# Nanobody substitutions against citrate lyase acyl carrier protein

The target is the citrate lyase acyl carrier protein of Klebsiella pneumoniae.

Target sequence: MEMKIDALAGTLESSDVMVRIGPAAQPGIQLEIDSIVKQQFGAAIEQVVRETLAQLGVKQANVVVDDKGALECVLRARVQAAALRAAQQTQLQWSQL

Starting nanobody, numbered sequentially rather than by an antibody scheme: DVQLVESGGGLVQPGGSLRLSCAASGRTSSIINLGWFRQAPGKEREFIGAIFVGSGIPYYALSEKGRFTISRDNSKNTLYLQMNSLRPEDTAVYYCAAKVYLLVTGEREEYWGQGTLVTVSS

Predicted structure:
């Protein structure tokens, strides 16, 4: 899945997370995390982001995460939504995923 | 392993509506997509649409004409297919499917329900 435009999902409200995803010039996932719980959970947040993108088949992207204490399931949902929006997918097929 | 059980099929008149359910159980945390397929007698299995489990974003086959809506109840691991304006050509066995991503290997696996029959007839 190719990231074609910059896209956002989520909010900066308490217990939410804002995720921005866009195209990258270099291969791989360039990930920037800002979180109110970064010292305790930064590695876990990074793992969830990278795992979610791998499940979607995203191999090249710039990703910015601004976490205000989101649950893991909320973070996964925001990453997935942002990636789908950034890919500009209008016609997805079951076999491609 | 993942188990899928469809329900809600039956006989309905043309122009009617029907909602199918698919209950997912087992190792459901690894599911990335839940989808609906159908197979009419003598025909190949046809993709209808699917939903991303995380975001709840649905997507539909290119041939889908907007009569069917896919939704999911996150708290119950239940996938729904709302079918409206039903026609005789919608008569088929409807299948639920799950796509699972295996993080360690990067491989994907598919699991299928046994199907529920929908008959659209006067």
């Amino acid at each position: 899945m190719e990231m074609k435009i910059d896209a956002l999902a989520g909010t900066l409200e308490s217990s939410d997370v804002m995720v921005r995803i866009g195209p990258a010039a270099q291969p791989g996932i360039q990930l920037e995390i800002d979180s109110i719980v970064k010292q305790q959970f930064g590695a876990a947040i990074e793992q969830v982001v990278r795992e979610t993108l791998a499940q979607l088949g995203v191999k090249q992207a710039n990703v910015v995460v601004d976490d205000k204490g989101a649950l893991e399931c909320v973070l996964r949902a925001r990453v997935q939504a942002a990636a789908l929006r950034a890919a500009q997918q209008t016609q997805l097929q079951w076999s491609q995923l | 392993d993942v188990q899928l059980v469809e329900s809600g099929g039956g006989l309905v008149q043309p122009g009617g509506s029907l909602r199918l359910s698919c209950a997912a159980s087992g190792r459901t945390s690894s599911i990335i997509n839940l989808g609906w397929f159908r197979q009419a007698p003598g025909k190949e299995r046809e993709f209808i649409g699917a939903i991303f489990v995380g975001s709840g974003i649905p997507y539909y086959a290119l041939s889908e004409k907007g009569r069917f809506t896919i939704s999911r109840d996150n708290s119950k691991n239940t996938l729904y297919l709302q079918m409206n304006s039903l026609r005789p050509e919608d008569t088929a066995v409807y299948y639920c499917a799950a796509k699972v991503y295996l993080l360690v290997t990067g491989e994907r696996e598919e699991y299928w329900g046994q199907g529920t029959l929908v008959t659209v007839s006067s």

Every structure and outcome here comes from computation, and none is measured in an experiment.

## CDR2 and the surrounding contacts

In the F52M, A98I variant, the predicted bond with the target is about as strong as in the starting design. Binder F52, in CDR2, rests against target L56, Q80, L84, L92 and L97, and methionine keeps only Q80, L84 and L97. Binder position 98, in CDR3, just grazes target W94 with either side chain. Elsewhere CDR2 loses some packing, but binder N33 reaches target L97, binder Y59 meets target W94, and the backbone of binder V53 hydrogen bonds to target Q80. These gains may offset the losses. The starting design remains the incumbent.

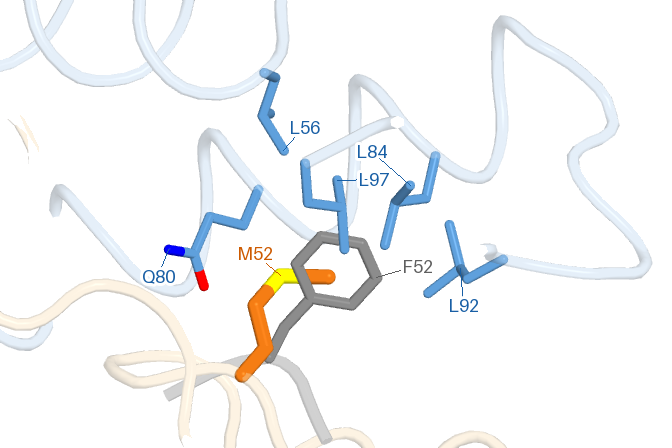
F52M among target L56, Q80, L84, L92 and L97, with the old side chain gray, the new one orange and target residues blue. Only one of the repeated predictions is pictured each time, with dashes for its possible hydrogen bonds; the discussion ignores those that don't recur across predictions.

The paired L34E and R108K substitutions are roughly neutral with respect to predicted affinity. Binder position 34, in CDR1, only brushes target W94 before and after. In CDR3, binder R108 hydrogen bonds to the backbone of target Q55 and lies against target L97. Lysine keeps that packing and bonds to the L97 backbone instead, so either long, positive side chain seems to serve. Neither substitution is kept.

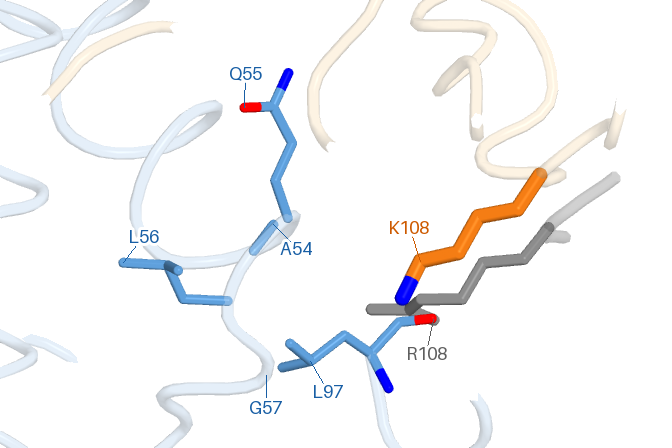
R108K beside target A54, Q55, L56, G57 and L97.

The binder bearing N33Y, G54V and S55N is predicted to engage the target less tightly than the incumbent does. In the incumbent, binder N33 in CDR1 touches target W94, while the backbones of binder G54 and S55 and the serine hydroxyl all hydrogen bond to target Q80. The variant has no reliable modelled placement, so its contacts cannot be read. Larger side chains may crowd this close fit, but no single substitution can be blamed.

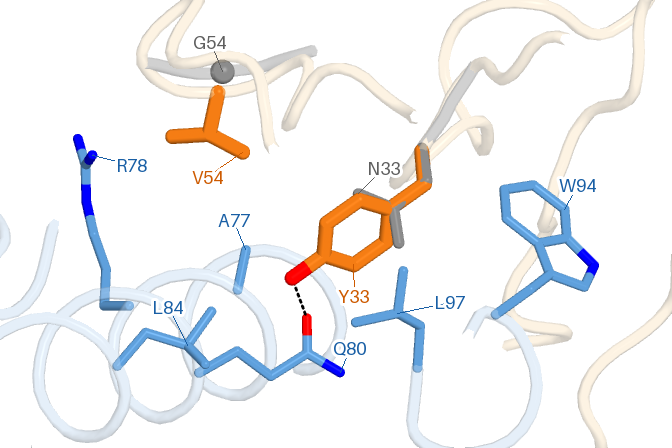
N33Y and G54V with target A77, Q80, L84, W94 and L97, the old binder overlaid on the new pose.

Swap in F52L and G54A and the nanobody ends up a stronger predicted binder. Leucine keeps target Q80, L92 and L97 but gives up L56 and L84. Alanine replaces the glycine's backbone hydrogen bond with packing against target R76 and Q80, and the backbone of binder Y60 gains a hydrogen bond to target Q91. Binder S55 and I57 lose touch with target A81 and L84, respectively. The added methyl may fill a small gap beside the target helix, though this pair does not isolate its effect. Both substitutions enter the incumbent.

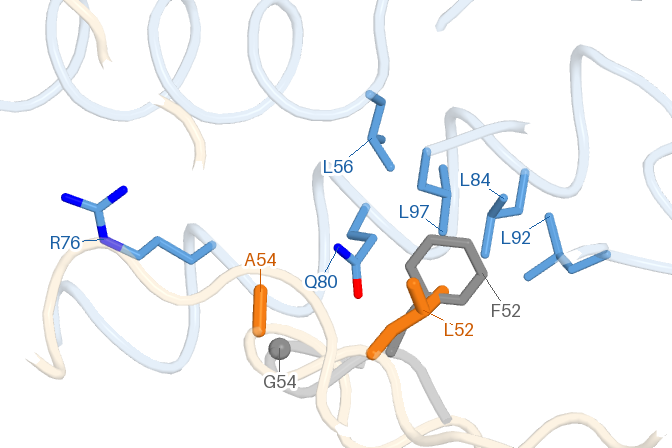
F52L and G54A with target L56, R76, Q80, L84, L92 and L97.

In the A54M, K99L variant, the computed bond with the target is far weaker than in the incumbent. Binder A54 sits against target R76 and Q80. Binder K99, in CDR3, lies along target W94 and L97 and hydrogen bonds to their backbones, which a leucine side chain cannot do. With no dependable structure for the variant, lost hydrogen bonds and crowding by methionine both remain plausible causes.

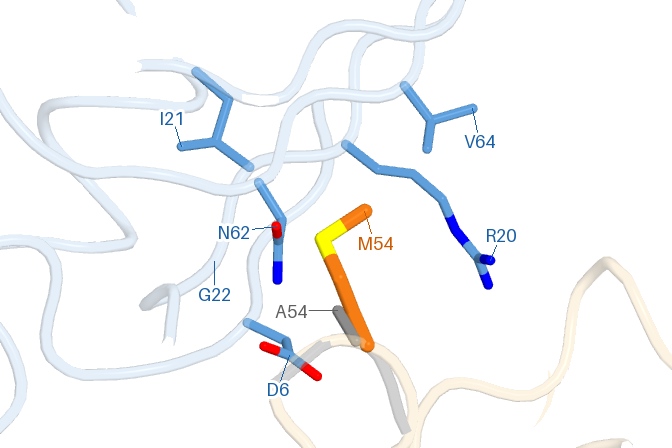
A54M with target D6, R20, I21, G22, N62 and V64, the old binder superimposed on the new pose.

Together, the A50I, A54I and Y59Q substitutions sharply reduce predicted affinity. In the incumbent's CDR2, A50 touches target W94, A54 touches target R76 and Q80, and Y59 covers target L92, Q93 and L97. The variant cannot be placed with confidence. Branched isoleucines may not fit where alanines do, and glutamine lacks the tyrosine's broad ring. The incumbent stands.

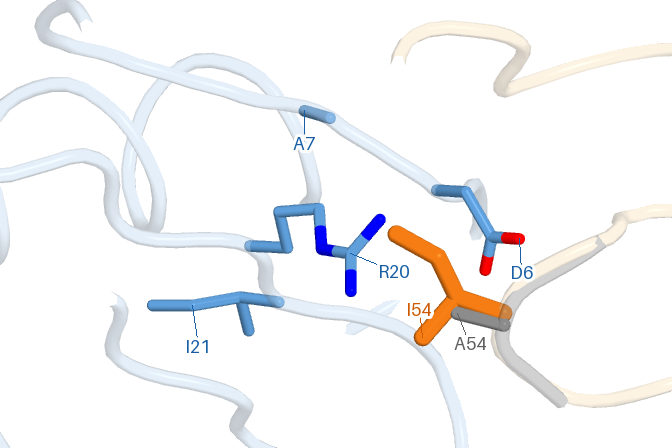
A54I with target D6, A7, R20 and I21, the old binder overlaid on the new pose.

## The target helices around Q55 and Q80

The binder bearing Y101W is predicted to engage the target more tightly than the incumbent does. Both tyrosine and tryptophan at this CDR3 position lie against target A54 and Q55. The partners are the same, so the larger ring may simply cover that helical surface better. Binder I57 also regains its contact with target L84. Y101W is carried forward.

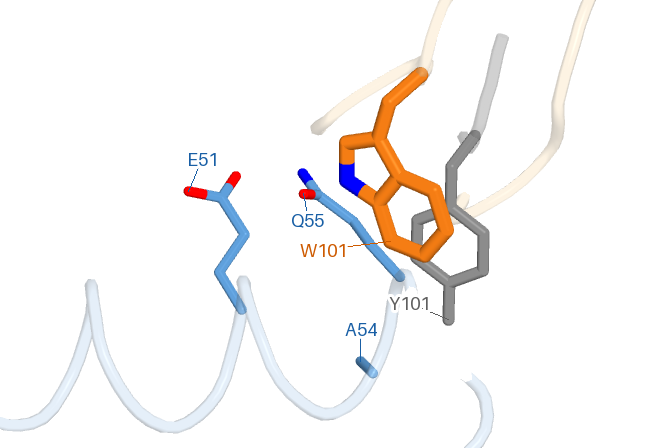
Y101W beside target E51, A54 and Q55.

Swap in S55A and the nanobody ends up a far weaker binder in the prediction. Binder S55 nestles against target Q80 and hydrogen bonds to it through both backbone and side chain. Alanine removes only the hydroxyl, yet the complex no longer has a trustworthy modelled arrangement. This lone substitution suggests that the hydroxyl's bond to target Q80 helps anchor CDR2. Serine stays.

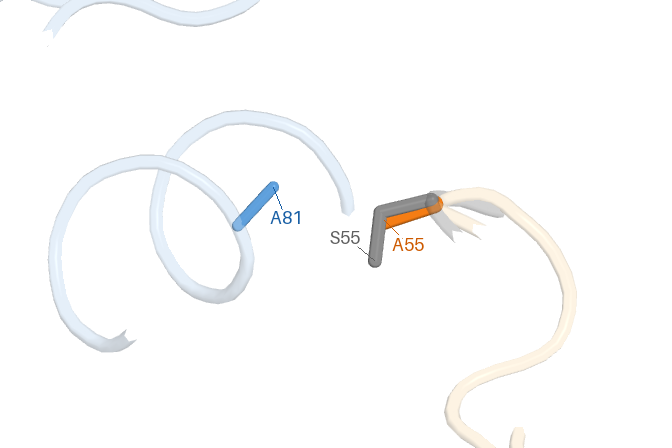
S55A near target A81, with the old binder superimposed on the new pose.

In the L52F, R108K, E110D variant, the modelled bond with the target is stronger than in the incumbent. Binder L52 at this stage touches target Q80, L84 and L92, and phenylalanine adds L56 and L97. Binder K108 keeps the hydrogen bond to the target Q55 backbone and adds packing there, but drops the bond to target L97. Binder D110, like the glutamate, touches and hydrogen bonds to target W94.

Nearby, binder A54 gains a backbone hydrogen bond to target Q80, and binder S55 recovers target A81. Binder Y59 leaves target W94, while binder Y60 and K99 lose their bonds to target Q91 and L97, respectively. Fuller packing of the target's leucines is a plausible source of the gain, but the substitutions are not separated here. All three join the incumbent.

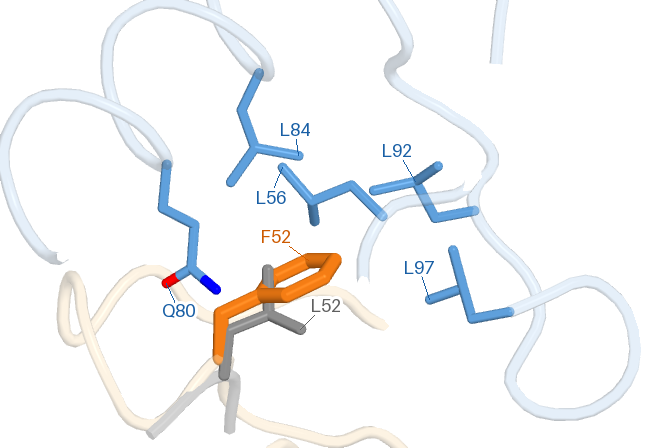
L52F among target L56, Q80, L84, L92 and L97.

## The target's W94 loop and the binder's CDR3

The F52Q and K99Y substitutions greatly reduce expected affinity. Glutamine puts a polar amide where binder F52 meets a cluster of target leucines. Tyrosine replaces the flexible binder K99, which runs along target W94 and L97 and bonds to the W94 backbone. Either change could be costly, and the variant's position on the target is too uncertain to tell them apart. Both are discarded.

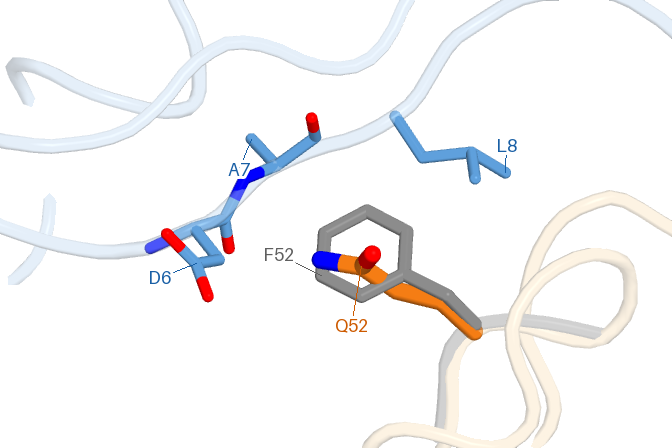
F52Q with target D6, A7 and L8, the old binder overlaid on the new pose.

The binder bearing N33L and L103R is computed to engage the target more tightly than the incumbent does. Binder N33 touches only target W94, whereas leucine also reaches L97, bringing a nonpolar side chain to a nonpolar patch. In CDR3, binder L103 hardly reaches target E51, whereas arginine forms a salt bridge with it. The arginine also comes near the positive target R76, but any repulsion appears to be outweighed. Either substitution or both may account for the gain, and both are kept.

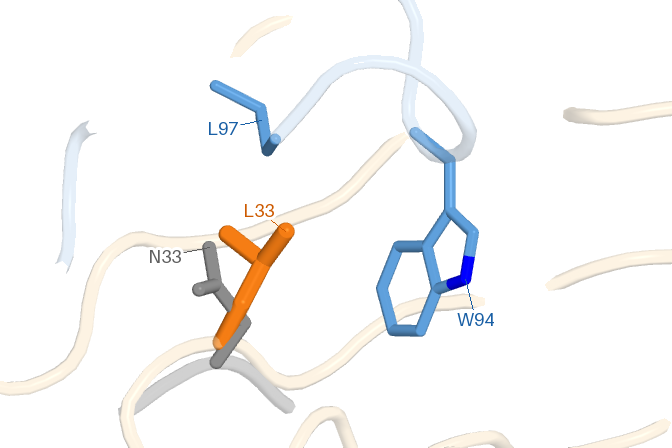
N33L beside target W94 and L97.

Swap in T105D and the nanobody ends up a much weaker predicted binder. Binder T105, in CDR3, makes no consistent contact with the target, and the variant has no well-defined placement, so the contacts do not explain the result. The new negative charge might disturb the shape of the loop, but that is conjecture. Threonine stays.

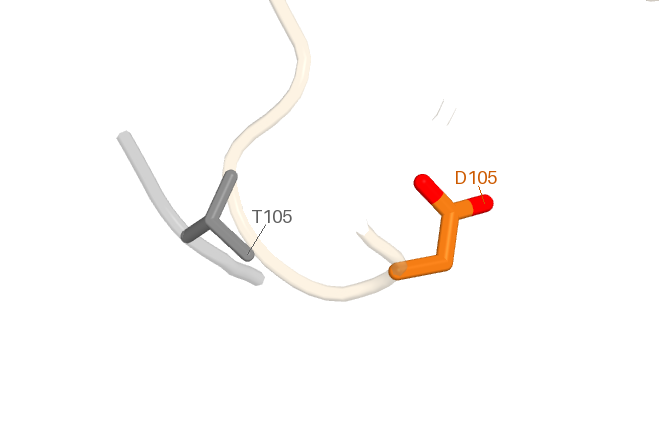
T105D with the old binder superimposed on the new pose and no target residue close enough to draw.

## CDR2 over target L84 and L92

In the F52L variant, the predicted bond with the target is weaker than in the incumbent. Leucine holds target Q80 and L84 but loses L56, L92 and L97. Binder A54 loses its backbone bond to target Q80, binder S55 leaves target A81, and binder F47 in the framework leaves target W94. New contacts from binder L33 and Y59 apparently do not compensate, and phenylalanine stays. Tested alone, the ring looks the better fit, which suggests that the earlier gain from F52L with G54A comes from the alanine, although the surrounding sequence differs.

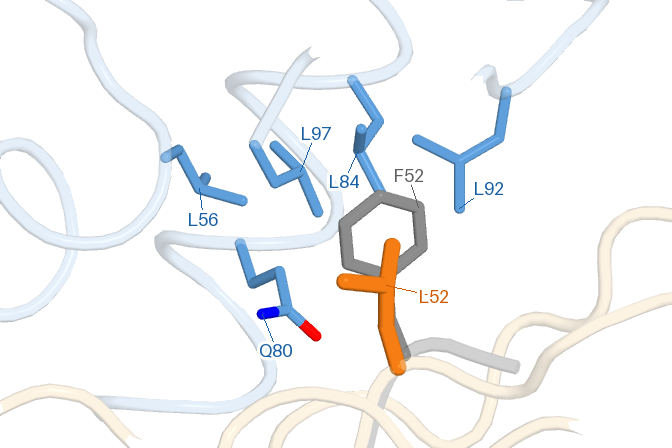
F52L among target L56, Q80, L84, L92 and L97.

The V53L, I57D and Y59M substitutions reduce predicted affinity by a wide margin. Binder position 53 only skims target Q80 either way. Binder I57 covers target A81 and L84, whereas aspartate keeps only L84 and sets a charge against it, which is probably unfavorable. Binder Y59 lies on target L92 and L97, whereas methionine shifts to Q89, Q91 and L92. Binder F47 also trades target W94 for L92, and binder W101 loses target A54. The individual effects cannot be separated, and none of these substitutions is kept.

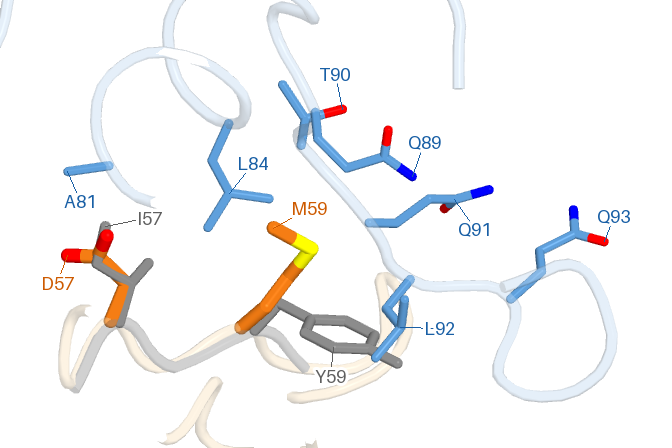
Y59M and I57D with target A81, L84, Q89, Q91 and L92.

## The whole interface

The best design overall is the incumbent established by N33L and L103R. It differs from the start by N33L, G54A, Y101W, L103R, R108K and E110D, and it is predicted to bind far more strongly, with a confidently modelled interface.

Final sequence: DVQLVESGGGLVQPGGSLRLSCAASGRTSSIILLGWFRQAPGKEREFIGAIFVASGIPYYALSEKGRFTISRDNSKNTLYLQMNSLRPEDTAVYYCAAKVWLRVTGEKEDYWGQGTLVTVSS

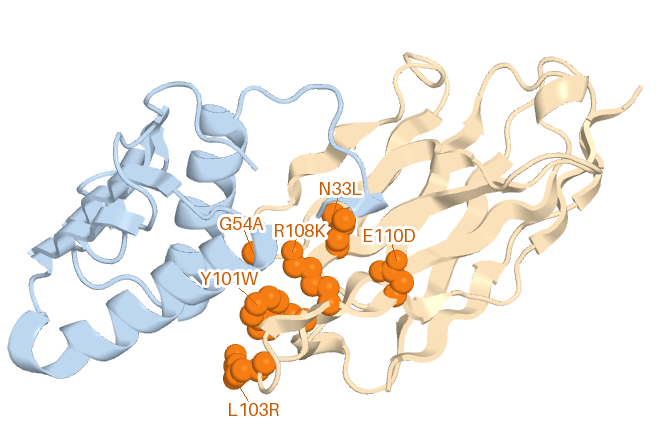
The final complex, with the target pale blue, the binder pale orange and side chains that differ from the start shown as orange spheres.

The predictions favor a binder that surrounds target W94 and covers the neighboring leucines. Binder L33, F37, F47, A50 and A97 provide the nonpolar surface around that tryptophan, while binder K99 and an acidic residue at 110 add hydrogen bonds. Against the leucines, they favor phenylalanine at binder position 52, supported by nonpolar I57 and aromatic Y59.

Along the target's Q80 helix, the preferred binder residues are small: alanine at 54 and serine, with its hydroxyl, at 55. Toward target E51 and Q55, the predictions favor tryptophan at binder position 101 and accept either lysine or arginine at 108. Arginine at 103 supplies a salt bridge, though its benefit is seen only together with leucine at 33.

The clearest binder substitutions to avoid, each tested alone, are S55A, T105D and, less severely, F52L. On the weaker evidence of combined substitutions, the predictions also disfavor bulky side chains at binder positions 50 and 54, polar or charged ones at 52 and 57, and replacing Y59 or K99.